Substitutions in a minibinder against a PqqD family protein

The starting design was a 69-residue minibinder directed at a PqqD family protein from Alphaproteobacteria. All structures and effects on binding described here were computed, and none was tested experimentally.

Target sequence: MQDDVTIAAVTTDRLYRQKTRLLSASVGDQVIMMSVELGRYFNLNPVAGRIWQLLATPCSLDRIVAELAPIYDAPEETIRAEAAHFLTRLEGEGLLIVTAAGEG

Starting binder sequence: QKFSFYASLKVFDDEDKAFLKELNKILRKFRRQIREKGSISEKEFEELQKEFEKAIRKLSKKIDLFIDQ

The predicted pose of the binder on its target:
Amino acid sequence: MQDDVTIAAVTTDRLYRQKTRLLSASVGDQVIMMSVELGRYFNLNPVAGRIWQLLATPCSLDRIVAELAPIYDAPEETIRAEAAHFLTRLEGEGLLIVTAAGEG
Amino acid sequence: QKFSFYASLKVFDDEDKAFLKELNKILRKFRRQIREKGSISEKEFEELQKEFEKAIRKLSKKIDLFIDQ
Repeated sequence: MQDDVTIAAVTTDRLYRQKTRLLSASVGDQVIMMSVELGRYFNLNPVAGRIWQLLATPCSLDRIVAELAPIYDAPEETIRAEAAHFLTRLEGEGLLIVTAAGEG
Repeated sequence: QKFSFYASLKVFDDEDKAFLKELNKILRKFRRQIREKGSISEKEFEELQKEFEKAIRKLSKKIDLFIDQ
């Protein structure tokens, strides 16, 4: 049985990182991205943009939540659920490099 | 909910590409350079990044760039 790509598959033992060859530009507190490989364009709102910034280096969901919790006045469980959902969206769009612990 | 912890990703589709056509020209130029040179250095990528930032800044002055729903 292969790994699920559901929210449950977005676990603490996976590391997420921005895919290479993505161009990005900040306009105000929004981020516009362009994937050279996909030939597609994306807009990230401020919260999404902050998560994206964390993914400049390999980052687990737990670390993302830990970085966001001091910044946002929201319950940690809400932050975790929203971040996990967003990571699933990014992965589904082909914008992430994902590695499993021990797989390198 | 009033405090906005909501992460939004908008995917530009065929309907939006008319506004981003000049950005596509920039990317096609850069794809051609990569293909002709075989790779792109860290310095060259930084230059591409600056050009993209300039193009986006110009575009944002001409139209309201989209706001998250």

The binder held the target in two ways. Its extended N-terminal segment paired backbone to backbone with target Tyr41, Asn43 and Asn45, placing the binder's Phe5, Ala7 and Leu9 against neighboring helices. Its second and third helices lay across the target's sheet, around target Leu23, Ala25, Ile32 and Met34. Each mutant was made from, and compared with, the current lead, initially this design.

The first mutant was A7Q+F52L. Ala7 had rested against target Val47, Ala48 and Phe86, and Phe52 had covered target Leu23, Ser24, Ala25, Ile32 and Met34. If these substitutions were made, binding would probably be severely compromised. No reliable pose emerged. Glutamine may have crowded a small hydrophobic site, or leucine may have covered too little of the sheet.

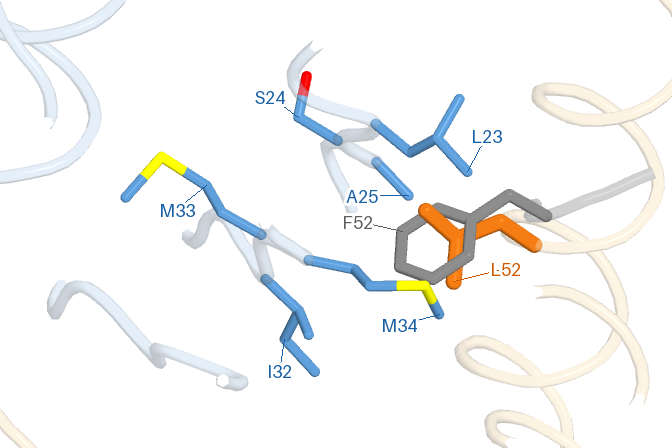
F52L beside target Leu23, Ala25, Ile32 and Met34, with the old side chain gray, the new one orange and target residues blue. Each close-up shows one of several predicted models, with close polar atoms joined by dashes; the text goes by what most predictions agree on, which may be fewer bonds.

In R31K+I56F, Arg31 had hydrogen-bonded to the backbone of target Val36 and Glu37, while Ile56 had touched target Ala25 and Ile32. Were the binder to take on this pair, the predicted result would be a large loss of binding. The complex could not be modeled with confidence. Lysine's shorter reach and phenylalanine's bulk were both plausible causes.

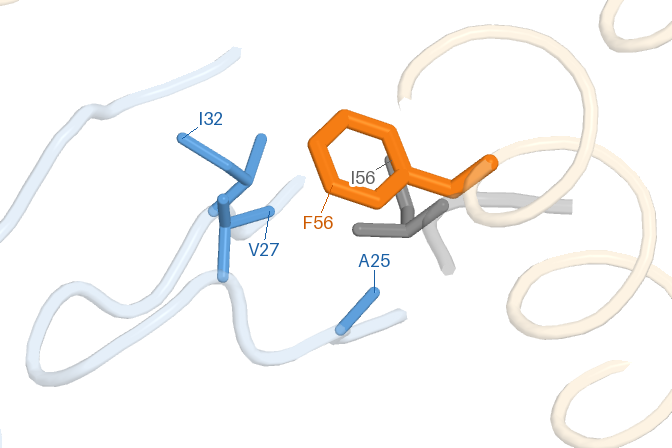
I56F with target Ala25, Val27 and Ile32.

F52D+I56V changed both of the binder residues lying over target Ala25 and Ile32. Following these substitutions, the binder was expected to bind much less tightly. Again there was no trustworthy pose. Burying a carboxylate against hydrophobic side chains would likely be costly, and valine offered less packing surface than isoleucine.

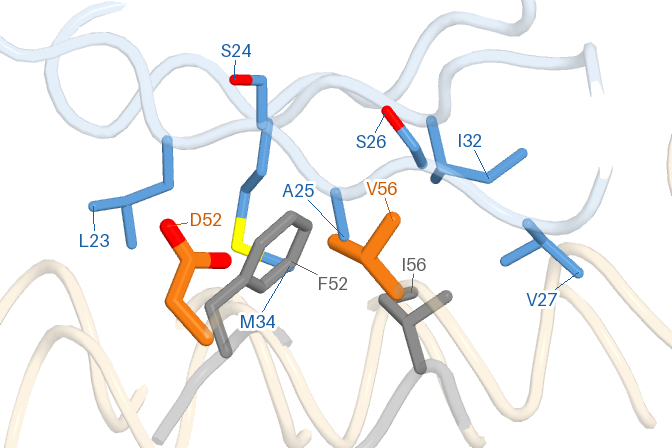
F52D+I56V laid onto the earlier design's pose, with target Leu23, Ala25, Ile32 and Met34.

F52I alone replaced the ring spanning target Leu23, Ala25, Ile32 and Met34. If it were made, binding would probably suffer greatly. This single substitution left the pose uncertain, suggesting that hydrophobicity was not enough and that the patch needed phenylalanine's broad, flat shape.

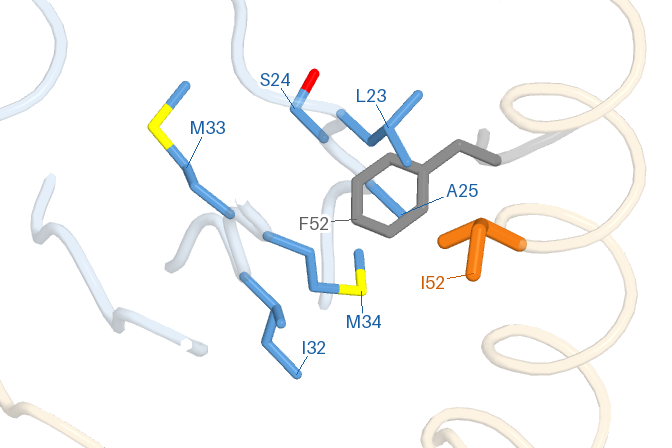
F52I with target Leu23, Ala25, Ile32 and Met34.

Next came L9S+I34E. Leu9 had packed among target Phe42, Leu44, Arg89 and Leu90 and hydrogen-bonded to Arg89 through its backbone, whereas Ile34 had only grazed target Arg21. With both substitutions, the predicted result was a loss of binding. Neither new residue held a stable contact, the pose shifted, and the binder's Phe3, Phe5 and Tyr6 lost interactions. Serine probably could not anchor the strand, though the glutamate may have contributed.

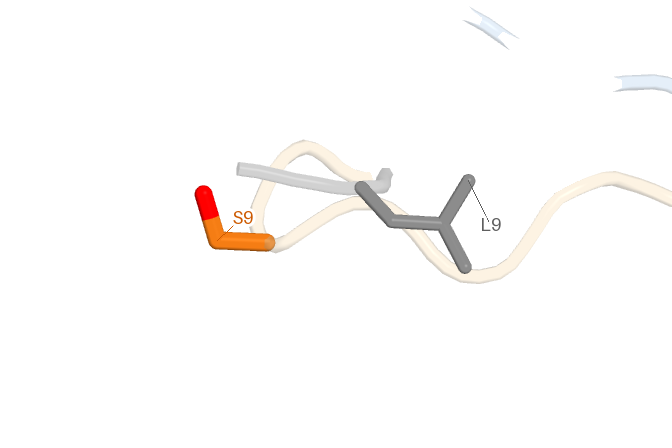
L9S, with the old binder laid onto the new pose and no target residue close enough to draw.

In F3K+Q49N, Phe3 had lain against target Ala74 and Pro75, and Gln49 had hydrogen-bonded to the backbone of target Ser24. Following these substitutions, the binder was predicted to bind more tightly, and this mutant became the current lead. Lys3 made no lasting contact, but Asn49 kept the hydrogen bond and added packing against target Leu23. The binder's Phe30 and Leu48 also reached target Arg21 and Leu23, respectively. The shorter amide may have let the helices settle closer, although neither substitution was tried alone.

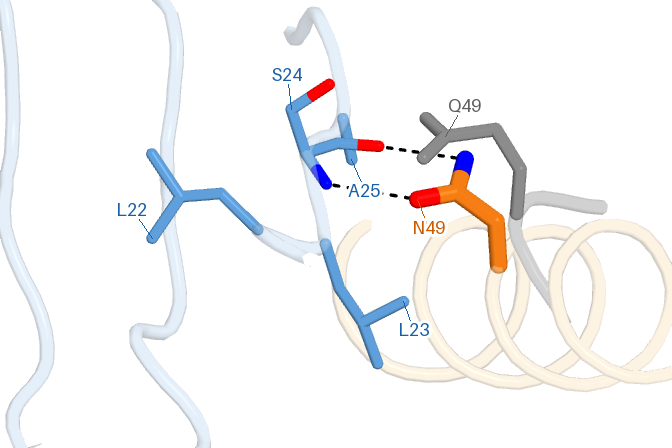
Q49N with target Leu22, Leu23, Ser24 and Ala25.

F12Q+I40Q followed. Phe12 had touched target Ile32, Tyr41, Phe42 and Asn43 and paired with the Tyr41 backbone; Ile40 had no consistent target contact. If these substitutions were made, binding would probably be badly impaired. Gln12 kept the backbone bond but packed only against target Tyr41. Losing the ring's coverage was a likely cause, though an effect of Gln40 on the binder's fold remained possible.

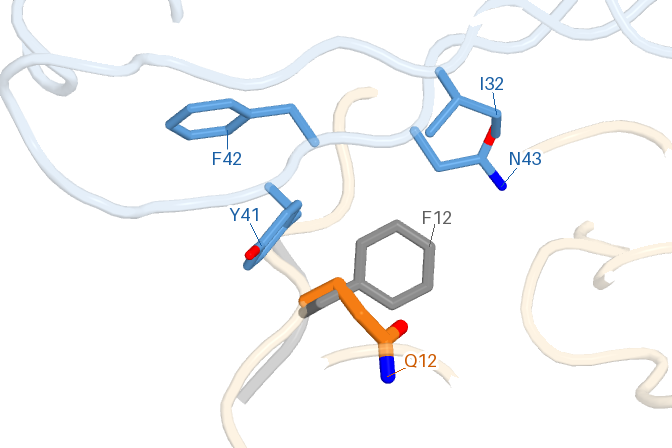
F12Q with target Ile32, Tyr41, Phe42 and Asn43.

S8G removed a side chain that had packed against target Asn45, at a position whose backbone hydrogen-bonded to the same residue. Were the binder to take it on, the predicted result would be improved binding, so it joined the current lead. Gly8 retained the backbone bonds. The binder's Val11, Ile67 and Gln69 gained contacts with target Glu93, Asn45 and Pro46, respectively, while Ala7 and Leu9 lost some packing. Glycine's conformational freedom may have eased the approach to the target's strand.

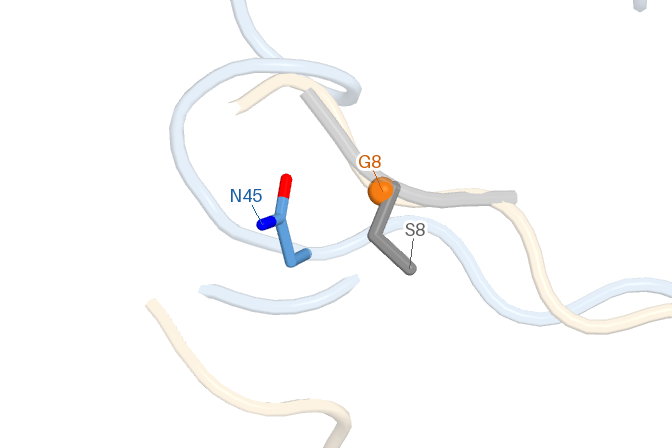
S8G with target Asn45.

In F12P+K29R, Phe12 had contacted target Ile32, Tyr41 and Asn43, and Lys29 had stayed clear of the target. Following these substitutions, the binder was expected to bind far less tightly. Arg29 remained uninvolved, while Pro12 touched only target Tyr41 and lost the backbone bond to it. Proline lacks both an amide hydrogen and an aromatic face, so it probably disturbed pairing and packing together.

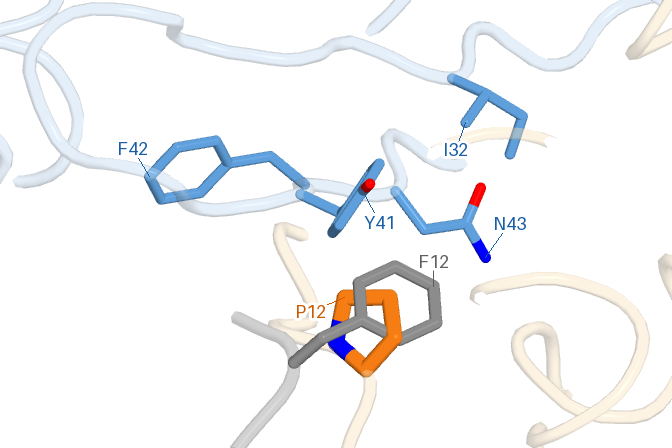
F12P with target Ile32, Tyr41, Phe42 and Asn43.

E53D+F66L altered the binder's third helix, where Glu53 had packed against target Ala25 and Phe66 had by now only brushed target Gln30. If these substitutions were made, binding would probably improve, and both were carried into the current lead. Asp53 still touched Ala25, and Leu66 had no persistent contact. Elsewhere, the binder's Lys10 met target Asn43, and Lys17 packed against target Tyr41 and hydrogen-bonded to the Gly39 backbone, while Leu20, Ile67 and Gln69 lost contacts. The local contacts did not explain the gain, which may have reflected a small repositioning.

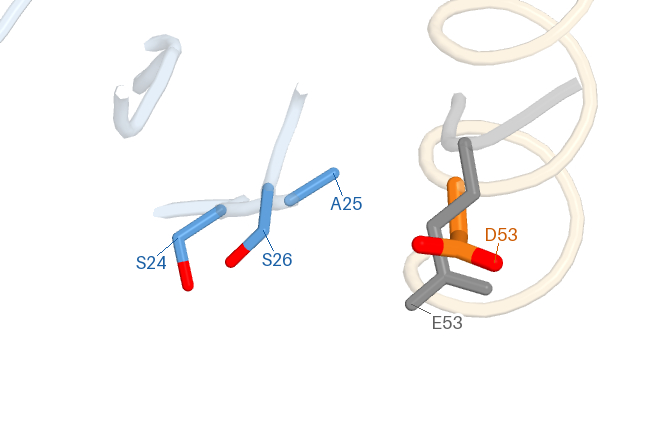
E53D with target Ser24, Ala25 and Ser26.

L27R replaced a leucine resting on target Met34, Val36 and Gly39. Were the binder to adopt it, the predicted result would be weaker binding. Arg27 kept that packing and added a hydrogen bond to the backbone of target Val36, but the binder's Lys17 lost its bond to Gly39. The new bond perhaps did not repay the cost of placing a charge on a hydrophobic surface.

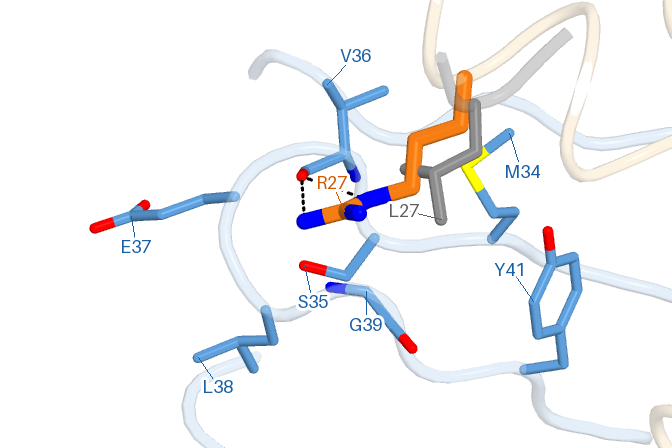
L27R with target Met34, Val36, Gly39 and Tyr41.

In L9V+F52M, Leu9 had filled the pocket of target Phe42, Leu44, Phe86, Arg89 and Leu90, and Phe52 had covered the sheet from target Leu23 across to Met34. Following these substitutions, the binder was predicted to bind much less tightly. Val9 touched the same residues but lost the backbone bond to Arg89, and Met52 no longer reached target Ala25. Both side chains stayed hydrophobic, so a poorer fit at either site could have been responsible.

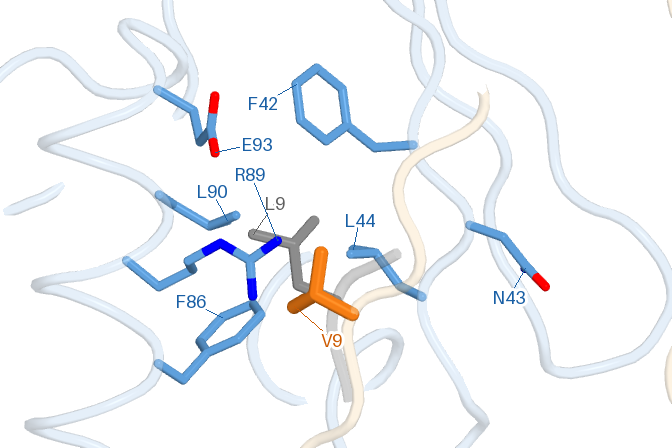
L9V with target Phe42, Leu44, Phe86, Arg89 and Leu90.

Y6R+L9M changed that pocket leucine along with Tyr6, whose backbone had hydrogen-bonded to target Asn45. If these substitutions were made, binding would probably be compromised. Both new residues reproduced the old contacts, though the binder's Lys10 and Val11 lost theirs with target Asn43 and Glu93. The strand may have sat less snugly, but the contacts did not show which substitution was responsible.

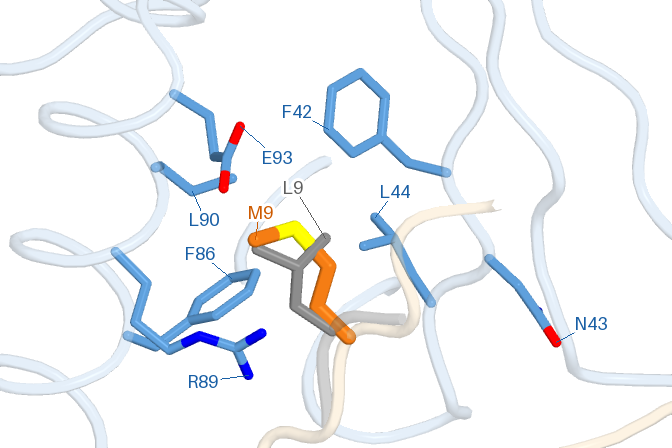
L9M with target Phe42, Leu44, Phe86, Arg89 and Leu90.

In G8Q+K17I, Gly8 had paired with target Asn45, and Lys17 had contacted target Gly39 and Tyr41. Were the binder to take on both, the expected result would be reduced binding. Gln8 kept the backbone bonds and added packing against Asn45, while Ile17 touched Tyr41 but lost the hydrogen bond to Gly39. That loss may have mattered, as may the return of a side chain where glycine had outperformed serine.

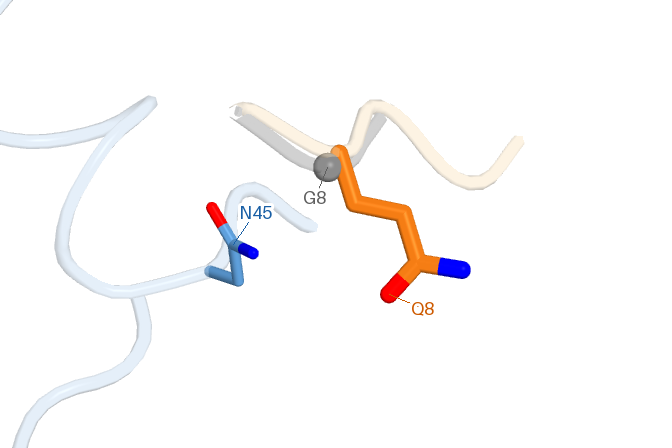
G8Q with target Asn45.

Q1W+F12Y paired the terminal Gln1, which had no regular target contact, with Phe12, which lay against target Ile32, Tyr41 and Asn43. Following these substitutions, the binder was expected to bind far more weakly. Trp1 stayed off the target. Tyr12 hydrogen-bonded to Asn43 and touched target Phe42 but left Ile32, and the binder's Lys17 lost its contacts. The hydroxyl may have displaced the ring, although the size of the drop was not well explained.

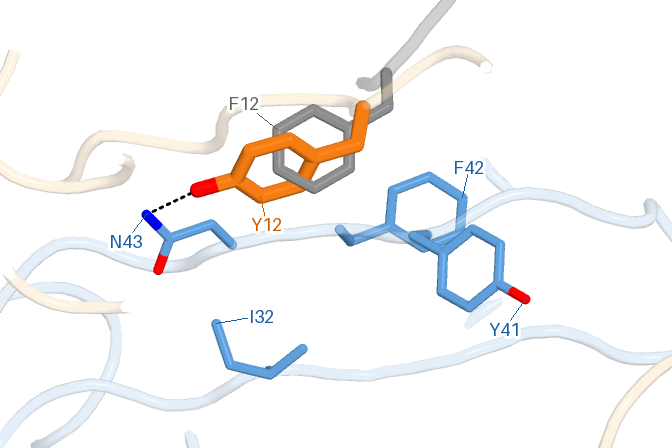
F12Y with target Ile32, Tyr41, Phe42 and Asn43.

In Y6R+N24K, the Tyr6 backbone had bonded to target Asn45, and Asn24 had hydrogen-bonded to target Tyr41. If these substitutions were made, binding would probably weaken. Arg6 kept its backbone bond, but Lys24 merely skimmed Tyr41. Lysine was likely a poor replacement for the compact amide, though Y6R had also appeared in an earlier unfavorable pair and could have shared the blame.

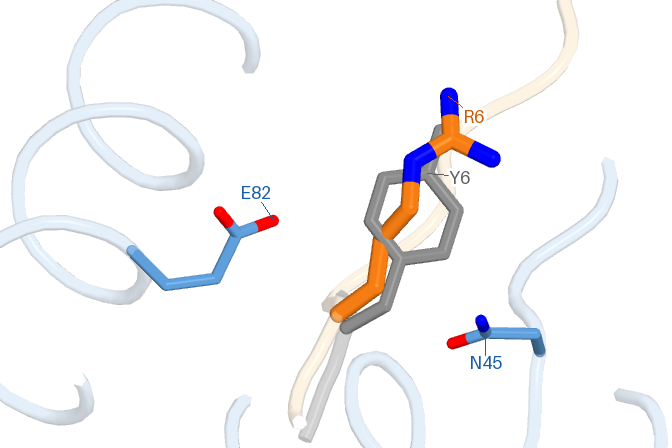
Y6R with target Asn45 and Glu82.

L9T+L48E replaced the leucine in the pocket beside target Phe42 and Leu44, together with Leu48, which had lightly touched target Leu23. Were the binder to take on these, the predicted result would be a steep loss of binding. Thr9 reached only target Leu44 and Phe86 and lost the bond to Arg89, while Glu48 packed against target Leu23. An underfilled pocket and a charge beside a hydrophobic residue were both likely liabilities.

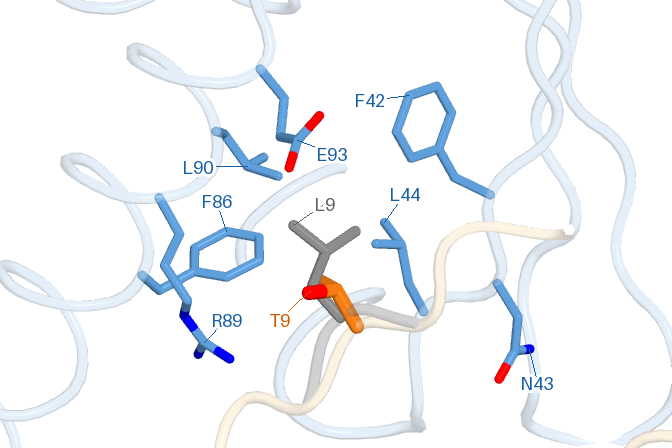
L9T with target Phe42, Leu44, Phe86, Arg89 and Leu90.

In F30Y+L66F, Phe30 had packed against target Leu23 and Val36, and Leu66 had made no firm contact. Following these substitutions, the binder was predicted to bind less tightly. Tyr30 kept its packing and hydrogen-bonded to the backbone of target Arg21, and Phe66 grazed target Gln30 and Asn43. However, the Lys10 and Lys17 contacts gained with E53D+F66L disappeared. This was consistent with a benefit from Leu66, without establishing one.

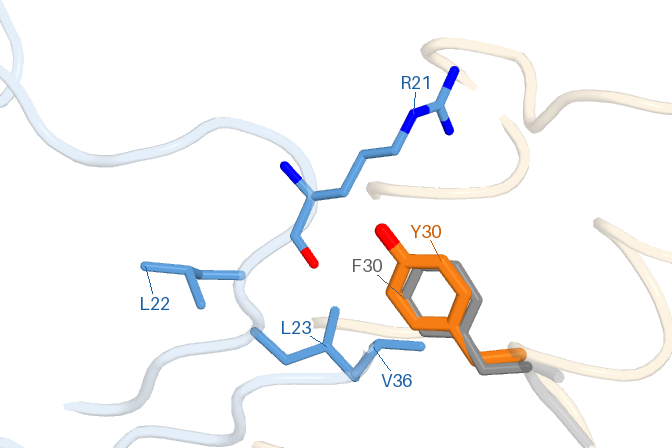
F30Y with target Arg21, Leu22, Leu23 and Val36.

In F45T+S60M, Phe45 had covered target Arg21, Leu22 and Leu23, and Ser60 had just reached target Val27. If these substitutions were made, binding would probably be greatly compromised. Thr45 kept only a glancing contact with target Leu23, while Met60 packed against Val27. The added packing apparently could not offset the loss of the ring, though methionine's own effect was not isolated.

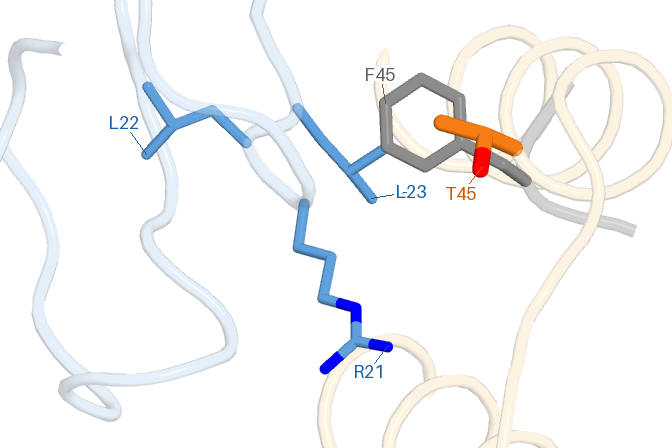
F45T with target Arg21, Leu22 and Leu23.

The best design overall carried F3K+S8G+Q49N+E53D+F66L. It was predicted to bind far better than the starting design, and its interface was modeled with confidence.

Final binder sequence: QKKSFYAGLKVFDDEDKAFLKELNKILRKFRRQIREKGSISEKEFEELNKEFDKAIRKLSKKIDLLIDQ

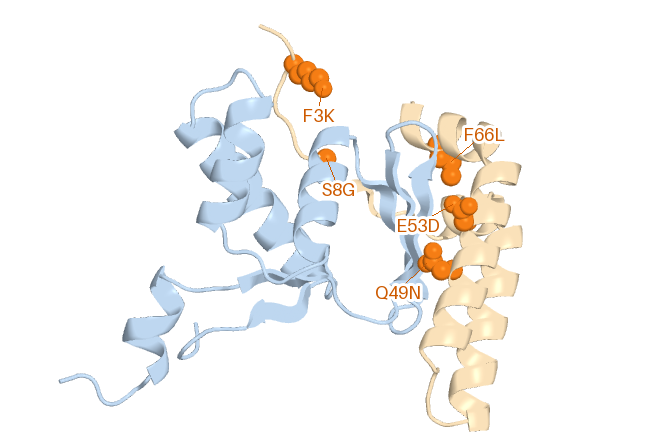
The final complex, with the target pale blue, the binder pale orange and side chains that differ from the start as orange spheres.

The predictions favored a binder that paired its backbone with target Tyr41, Asn43 and Asn45, with glycine at binder position 8, leucine at 9 to fill the pocket beside target Phe42, Leu44 and Phe86, and phenylalanine at 12. The binder's Phe5, never varied, and the small Ala7 extended this grip onto the target's helices. On the sheet, the clearest preference was for phenylalanine at binder position 52, spanning target Leu23, Ala25, Ile32 and Met34, with the hydrophobic Leu27, Phe30, Phe45 and Ile56 of the binder around it. At the edges, the favored design used the binder's Lys17, Asn24, Arg31 and Asn49 for hydrogen bonds.

The predictions argued against shrinking the hydrophobic anchors, placing charges on the sheet's hydrophobic face, or putting proline where the backbones paired. They did not reward an extra hydrogen bond when existing contacts were lost with it. The predicted gains came with the anchors intact and smaller residues around them, although most substitutions were made in pairs, leaving their individual contributions uncertain.